Scientist: The target is a sulfurtransferase from an Omnitrophica bacterium.

Target sequence: MPKSFKEFVQEARESGIPEIDAKTLKEKMERGDRFVLIDVRDTEDRENGTIPGAIHLSKGKLELKIADEISDPKEEIVLHCGGGSRSLLAAKSLREMGYENVTSLAGGYRGWKELQ

Starting binder: SKERLKEFERTLREELKFPPELIEKTKKLLKEIKKDVKEKVKKEESKDKIFEEFRKEANKFAKEQGLLPEAQMGLNMAMLRMLLIFIPEALQ

Predicted structure:
């Protein structure tokens, strides 16, 4: 039987991908911390709003395009999607590629929007 | 690249809702920062130090323009993205 999406996401979480919540993300942005924010949603999902300054790299293009955006593997990267599941998978994928400081936004854009 | 600058301007206009006068002031600041980054990279200043100096300039600009916290936050993020482009370009 194929692994479920829920199981696959839980494995990414258990692999040690760090997560932050929307409050922590907002604090990082307000302080002016150095990090890259990447929105891995599909283009259509962005029509209902975006987090300011996020780079749009859909999950299907992320690995192909990430080096065009980030040349230093030590840069802090925060990934987000709509609800936090796809960005966990994306963070694990980038860590496997050698990006050393990747974090997923728990609750995704929906959690961010609720905090505003 | 020119494409990145178009994205930056679009962010100011469409996401941050900056009026045209503020967009022009912000583009002038970015141009000055690009020049300063080029100099600092050639002087081999650390990336951390360049980022700190840039952040101070961006915050000063936001305060001078009376930006609300959400606009300042969005501006900081958009300009940080450009700094992350300028530093590698200056090394070439």
């Amino acid at each position: 039987m194929p692994k479920s999406f829920k199981e696959f996401v839980q494995e990414a979480r258990e692999s040690g991908i760090p997560e932050i919540d929307a409050k922590t993300l907002k604090e990082k942005m307000e302080r002016g911390d150095r990090f890259v924010l990447i929105d891995v949603r599909d283009t259509e999902d962005r029509e209902n709003g975006t987090i300011p300054g996020a780079i749009h790299l859909s999950k299907g293009k992320l690995e192909l395009k990430i080096a065009d955006e980030i040349s230093d593997p030590k840069e802090e990267i925060v990934l987000h999607c709509g609800g936090g599941s796809r960005s966990l998978l994306a963070a694990k994928s980038l860590r496997e590629m050698g990006y050393e400081n990747v974090t997923s936004l728990a609750g995704g854009y929906r959690g961010w929007k609720e905090l505003q | 690249s020119k494409e990145r600058l178009k994205e930056f301007e679009r962010t100011l206009r469409e996401e941050l809702k900056f009026p045209p006068e503020l967009i022009e002031k912000t583009k002038k600041l970015l141009k000055e920062i690009k020049k300063d980054v080029k100099e600092k990279v050639k002087k081999e200043e650390s990336k951390d130090k360049i980022f700190e100096e840039f952040r101070k300039e961006a915050n000063k600009f936001a305060k001078e323009q009376g930006l609300l916290p959400e606009a300042q936050m969005g501006l900081n993020m958009a300009m940080l993205r450009m700094l992350l482009i300028f530093i590698p370009e200056a090394l070439q």

All structures and changes in binding here are predictions, not measurements.

Does Met77 to Gln, in the binder's fourth helix, do anything to binding?

Colleague: Yes, it is predicted to strengthen it, and this becomes the best design so far. Methionine lies against the target's Met29, Phe35 and Gly53. Glutamine gives up Met29, keeps the others and hydrogen-bonds to the backbone of Phe35. Its amide probably helps by satisfying a polar group that methionine cannot. The binder's Arg81 also gains a salt bridge to the target's Glu69.

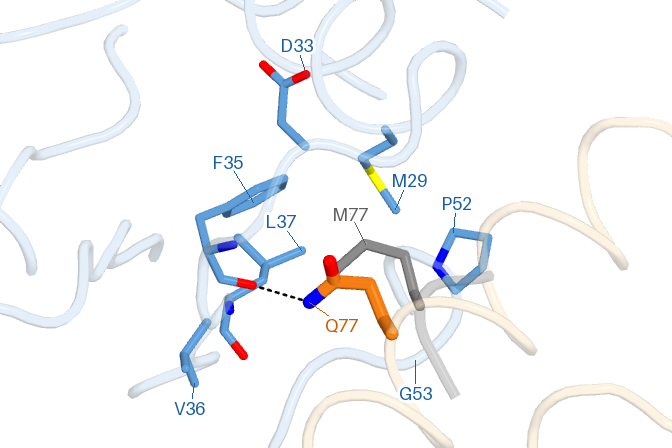
Met77 to Gln, with the old side chain gray, the new one orange and target residues, including Met29, Phe35 and Gly53, blue. Here and below, any dashes link polar atoms that lie close in one sampled model; only those that persist from model to model count as bonds in the text.

Scientist: Does binding survive Lys47 to Arg, Asn76 to His and Ala78 to Leu together?

Colleague: Yes, it is predicted to stay about the same, so they are not kept. In the third helix, Arg47 loses lysine's salt bridges to the target's Asp72 and Glu75 while remaining near its positive Arg34. In the fourth, His76 rests on the target's Gly32, and Leu78 finds no stable partner. Gains and losses may cancel.

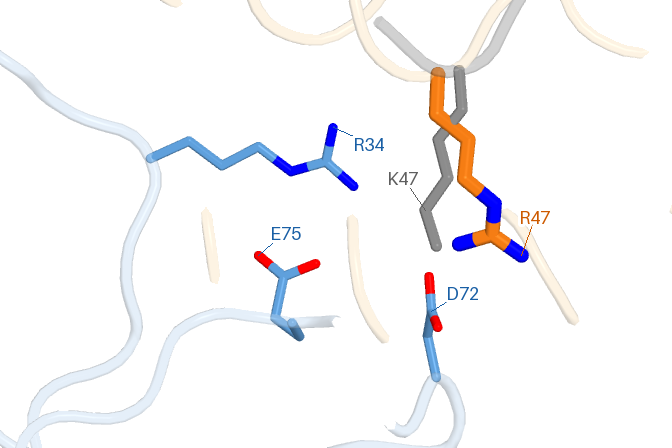
Lys47 to Arg, with the target's Arg34, Asp72 and Glu75.

Scientist: What happens to affinity with Leu80 to Met, in the fourth helix?

Colleague: Predicted affinity holds roughly steady, and leucine stays. Leucine sits against the target's loop residues Arg34 and Phe35, while the more flexible methionine meets only Arg34. The Phe35 contact seems to matter little here.

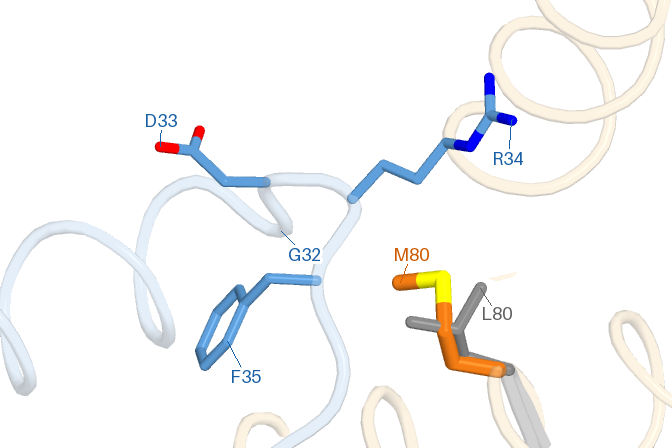
Leu80 to Met, beside the target's Arg34 and Phe35.

Scientist: Does Gln77 to Trp affect binding?

Colleague: Yes, predicted binding weakens sharply, so glutamine stays. No reliable bound arrangement emerges. The bulky indole probably cannot fit where glutamine nestles against the target's Phe35 and Gly53 and bonds to the backbone.

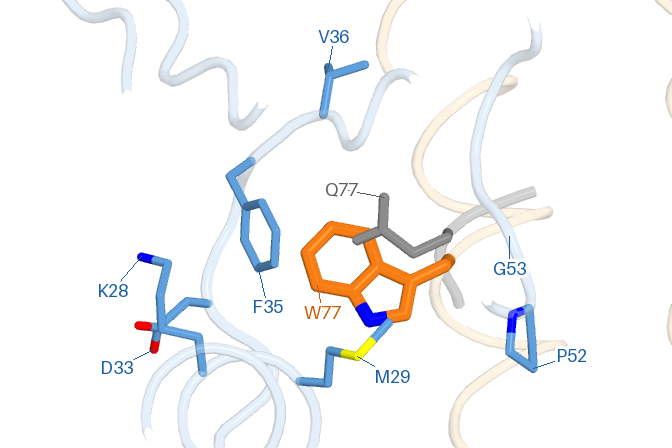
Gln77 to Trp, with target residues including Met29, Phe35 and Gly53.

Scientist: Does binding come through Leu80 to Ile intact?

Colleague: Yes, it is predicted to improve, making this the best design so far. Yet isoleucine only grazes the target's loop from Gly32 to Phe35, where leucine made firmer contact. The binder's Arg55 gains a hydrogen bond to the backbone of the target's Arg31. The different branching may let the loop settle better, but the local contacts don't explain the gain.

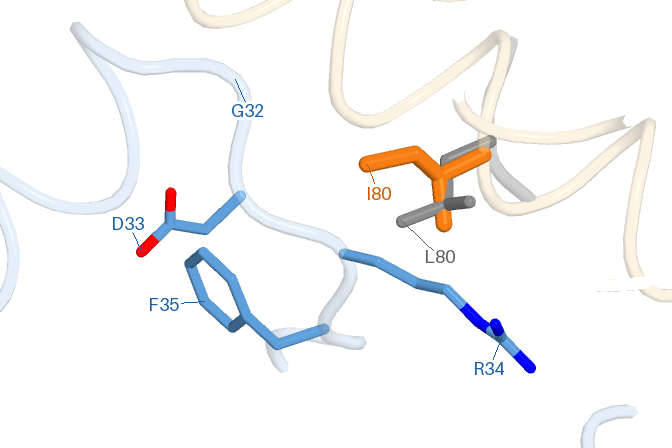
Leu80 to Ile, along the target's Gly32, Asp33, Arg34 and Phe35.

Scientist: What happens to affinity with Met73 to Phe, also in the fourth helix?

Colleague: Predicted affinity falls, and methionine stays. Both side chains lie against Met29 and Glu30 in a target helix, so no partner is lost. A rigid ring may follow that surface less well than a flexible chain.

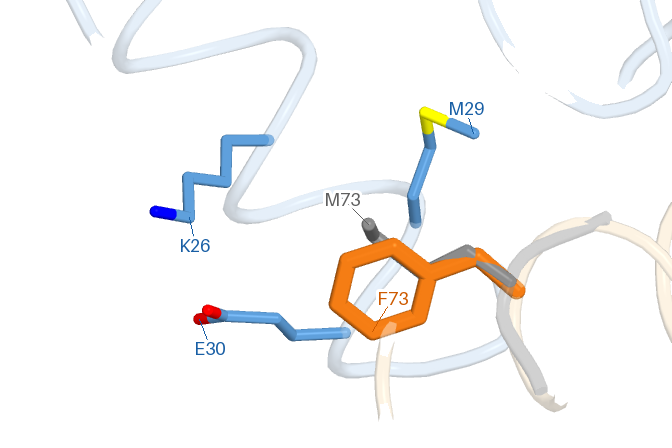
Met73 to Phe, with the target's Lys26, Met29 and Glu30.

Scientist: Do Phe51 to Tyr, Arg81 to Met and Pro88 to Ala together change binding?

Colleague: Yes, they strengthen predicted binding, and all three enter the best design so far. In the third helix, Phe51 touched only the target's Arg34. Tyrosine also lies against Gly32 and Asp33 and hydrogen-bonds to their backbone. In the fourth, Met81 trades the salt bridge with the target's Glu69 for packing across Val36, Ile55, Glu69 and Ile70. Ala88 has no lasting contact, where proline brushed the target's Ser71. The binder's Glu15 also gains a hydrogen bond to the target's Thr50. This variant alone can't divide the credit.

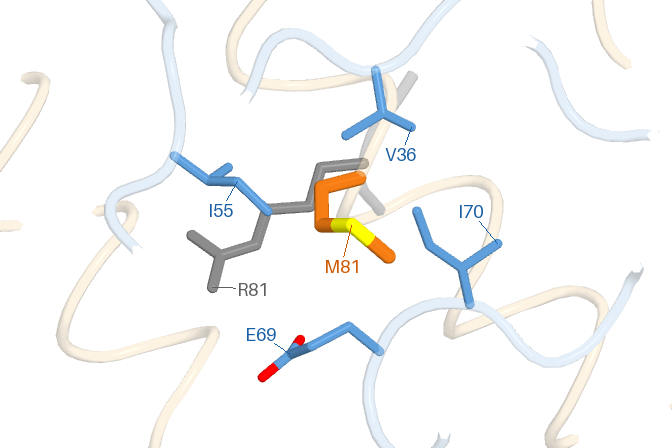
Arg81 to Met, among the target's Val36, Ile55, Glu69 and Ile70.

Scientist: Does binding survive Met73 to Phe in this updated design?

Colleague: No, it is predicted to weaken greatly, so the substitution is dropped. Methionine now spans the target's Met29 and Trp112, whereas phenylalanine meets Met29 and Glu30. Missing the hydrophobic Trp112 may be why the penalty is larger this time.

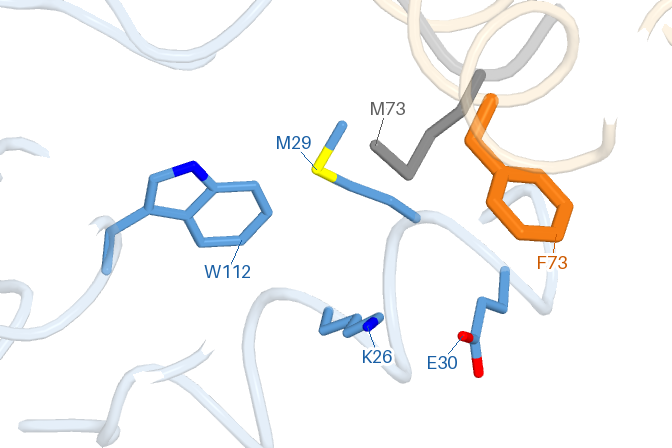
Met73 to Phe, with the target's Met29, Glu30 and Trp112.

Scientist: What does Asn59 to Phe, in the third helix, do to affinity?

Colleague: Predicted affinity falls steeply, and asparagine stays. It has no regular partner, while phenylalanine reaches the target's Arg31 and Gly32. But the binder's Met73 loses the target's Trp112, and Gln77 loses the target's Leu37. The ring may nudge the binder away from better contacts.

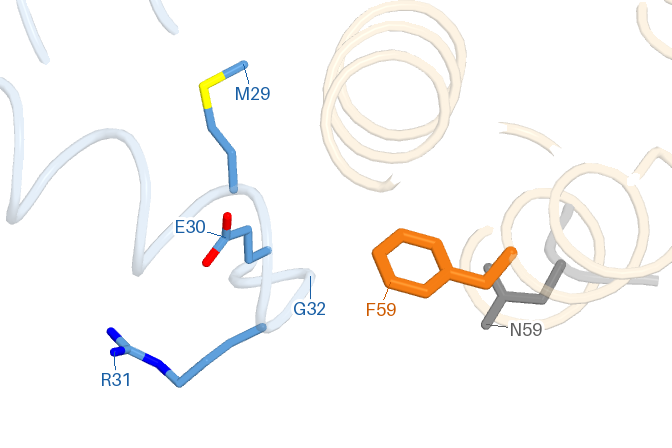
Asn59 to Phe, near the target's Arg31 and Gly32.

Scientist: Do Asn59 to Phe, Met73 to Phe and Ala78 to Phe do anything as a set?

Colleague: Yes, predicted binding is much weaker, and none is kept. The rings meet the target's Gly32, Glu30 and Gly53, respectively, but position 73 loses Met29 and Trp112. The binder's Lys47 also loses its salt bridge to the target's Glu75. The first two substitutions each hurt alone, so Phe78 can't be judged.

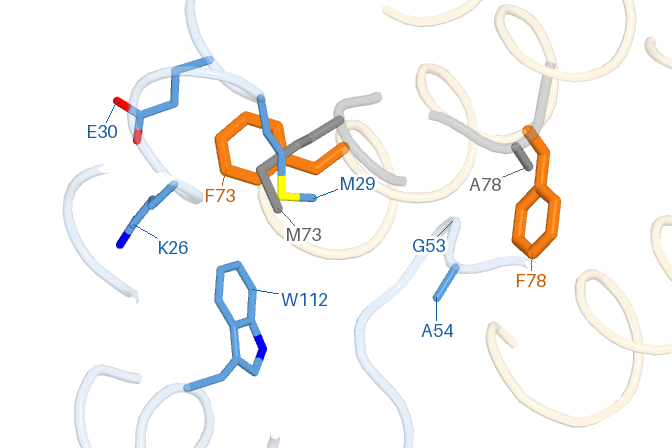
Met73 to Phe and Ala78 to Phe, with target residues including Met29, Glu30, Gly53 and Trp112.

Scientist: Does binding hold up when Met81 goes back to Arg?

Colleague: No, it weakens in the prediction, so methionine stays. Arginine restores the salt bridge to the target's Glu69 and keeps Ile55, but loses Val36 and Ile70. The binder's Glu15 also lets go of the target's Thr50. This isolates a benefit from Met81, probably because covering the hydrophobic patch is worth more than the charge pair.

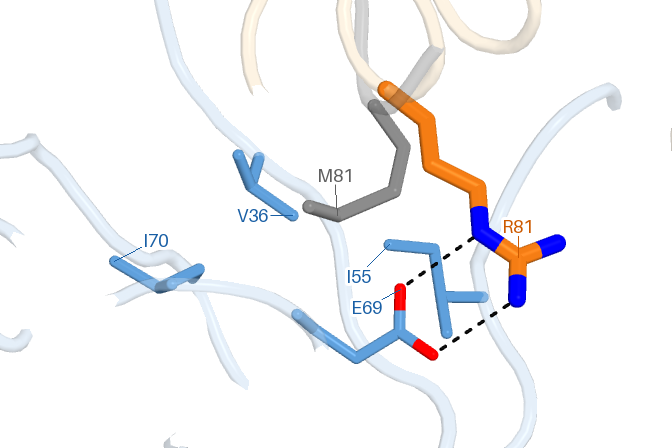
Met81 to Arg, with the target's Val36, Ile55, Glu69 and Ile70.

Scientist: What happens to affinity with Arg4 to Lys, Lys17 to Gly and Met73 to Phe?

Colleague: Predicted affinity drops a long way, and all are discarded. In the first helix, Lys4 keeps the salt bridge to the target's Glu69 but loses Ile55. Position 17, in a loop, has no steady partner either way. Phe73 keeps the target's Met29 and exchanges Trp112 for Phe35 and Pro52. It already hurts alone, so the others' share is unclear.

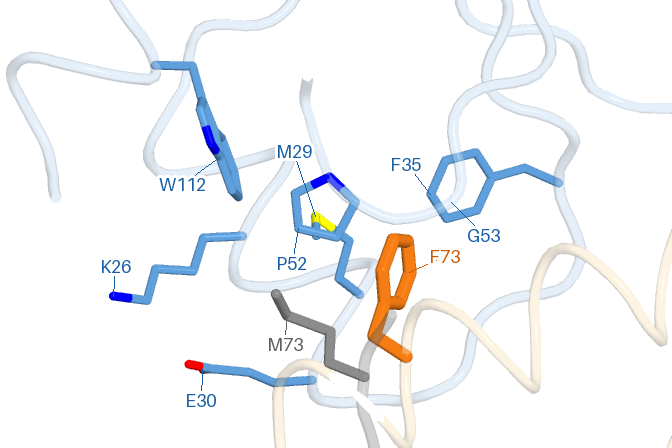
Met73 to Phe, with target residues including Met29, Phe35, Pro52 and Trp112.

Scientist: Does Lys47 to Met make any difference?

Colleague: Yes, predicted binding is far weaker, so lysine stays. Neutral methionine cannot form the salt bridges to the target's Asp72 and Glu75, and only skims Arg34. Arginine also lost those bridges, in a combination that came out about even, so the positive charge may matter more than the exact pairing.

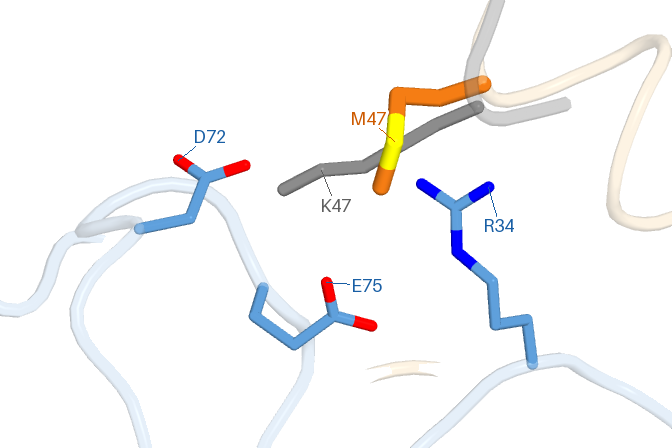
Lys47 to Met, with the target's Arg34, Asp72 and Glu75.

Scientist: Does binding survive Asn59 to Phe, Gln72 to Arg and Met73 to Phe?

Colleague: No, it is predicted to weaken severely, and none is retained. Of the original residues, only Met73 held the target, through Met29 and Trp112. The new complex is too uncertain to read contacts from. With two substitutions that each hurt alone, it says little about Arg72 in the fourth helix.

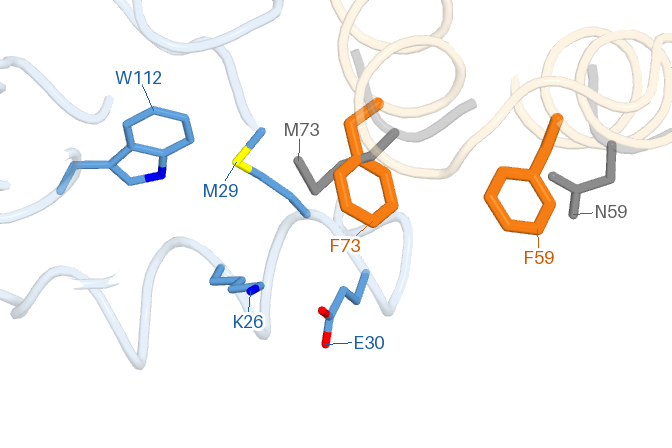
Met73 to Phe and Asn59 to Phe, with the target's Lys26, Met29, Glu30 and Trp112.

Scientist: How does affinity respond to Tyr51 to Phe, Ile80 to Phe and Leu84 to Lys?

Colleague: Predicted affinity falls sharply, so they are set aside. Without the hydroxyl, Phe51 loses the backbone hydrogen bonds to the target's Gly32 and Asp33. Phe80 loses the target's Arg34. In the fourth helix, Lys84 turns leucine's packing on the target's Glu75 into a salt bridge and reaches Val36. However, the binder shifts, and its Lys47 loses both salt bridges. No single substitution can be blamed.

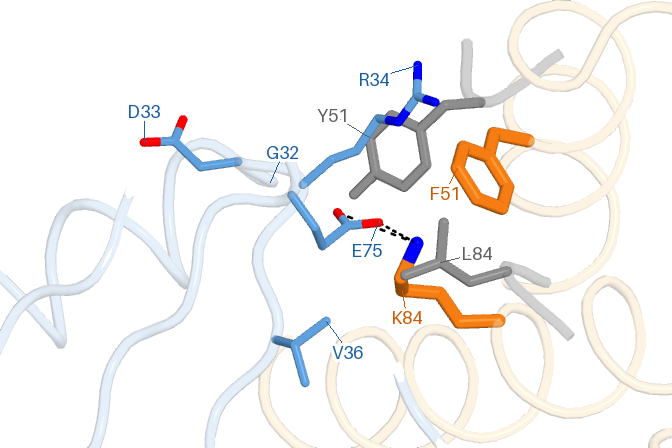
Leu84 to Lys and Tyr51 to Phe, with the target's Gly32, Asp33, Arg34, Val36 and Glu75.

Scientist: Does Arg4 to Lys do anything by itself?

Colleague: Yes, it greatly weakens predicted binding, and arginine stays. The salt bridge to the target's Glu69 remains, but the contact with Ile55 goes, as does the bond from the binder's Glu15 to the target's Thr50. Arginine's broad, flat guanidinium group may steady the first helix against the target in a way charge alone cannot.

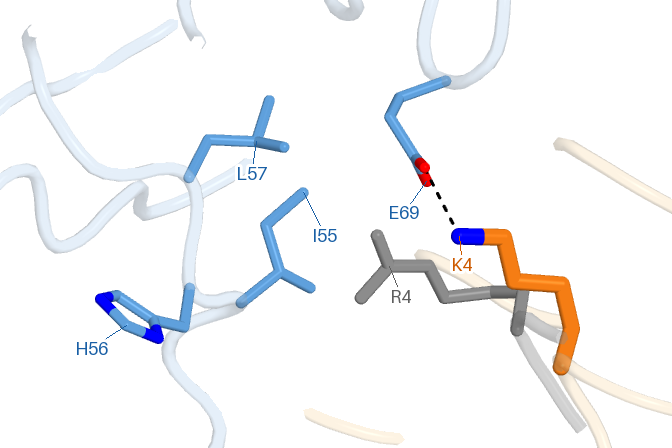
Arg4 to Lys, with the target's Ile55, His56, Leu57 and Glu69.

Scientist: Does binding survive Asn76 to Thr?

Colleague: No, it is predicted to be much weaker, so asparagine stays. Neither residue holds a steady contact with the target, so direct contacts don't explain it. The effect may be indirect: the binder's Tyr51 loses packing on the target's Gly32 and Asp33, and Glu15 loses a salt bridge to the target's Arg46.

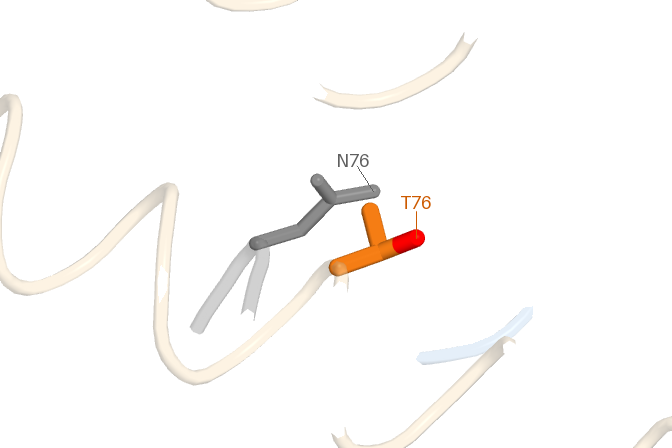
Asn76 to Thr, with no target residue near enough to be drawn.

Scientist: Which design comes out best overall?

Colleague: The one with Phe51 to Tyr, Met77 to Gln, Leu80 to Ile, Arg81 to Met and Pro88 to Ala. It is predicted to bind far better than the starting design, with a confidently modelled interface.

Its sequence is: SKERLKEFERTLREELKFPPELIEKTKKLLKEIKKDVKEKVKKEESKDKIYEEFRKEANKFAKEQGLLPEAQMGLNQAMIMMLLIFIAEALQ

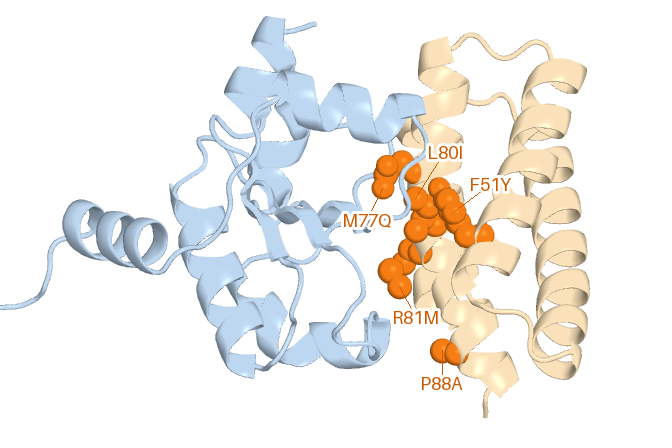
The whole final complex, with the target pale blue, the binder pale orange and side chains that differ from the start as orange spheres.

Scientist: So what does this target want from a binder?

Colleague: The predictions favor flexible hydrophobic side chains on its nonpolar patches: Met73 against the target's Met29 and Trp112, and Met81 across its Val36, Ile55 and Ile70. Its loop backbone suits polar partners, namely Gln77 at the target's Phe35 and probably Tyr51 at its Gly32 and Asp33, though tyrosine is never changed alone. Beside that loop, isoleucine is preferred at binder position 80.

Complementary charges complete the modelled interface. The binder's Arg4 pairs with the target's Glu69, and its Lys47 with Asp72 and Glu75. The binder's Glu15 and Asp48, both left unvaried, pair with the target's Arg46 and Arg34, respectively.

The predictions argue against phenylalanine at binder positions 59 and 73, tryptophan at 77, arginine at 81 and removing the charge at 47. They also disfavor Arg4 to Lys and Asn76 to Thr, however mild those substitutions look.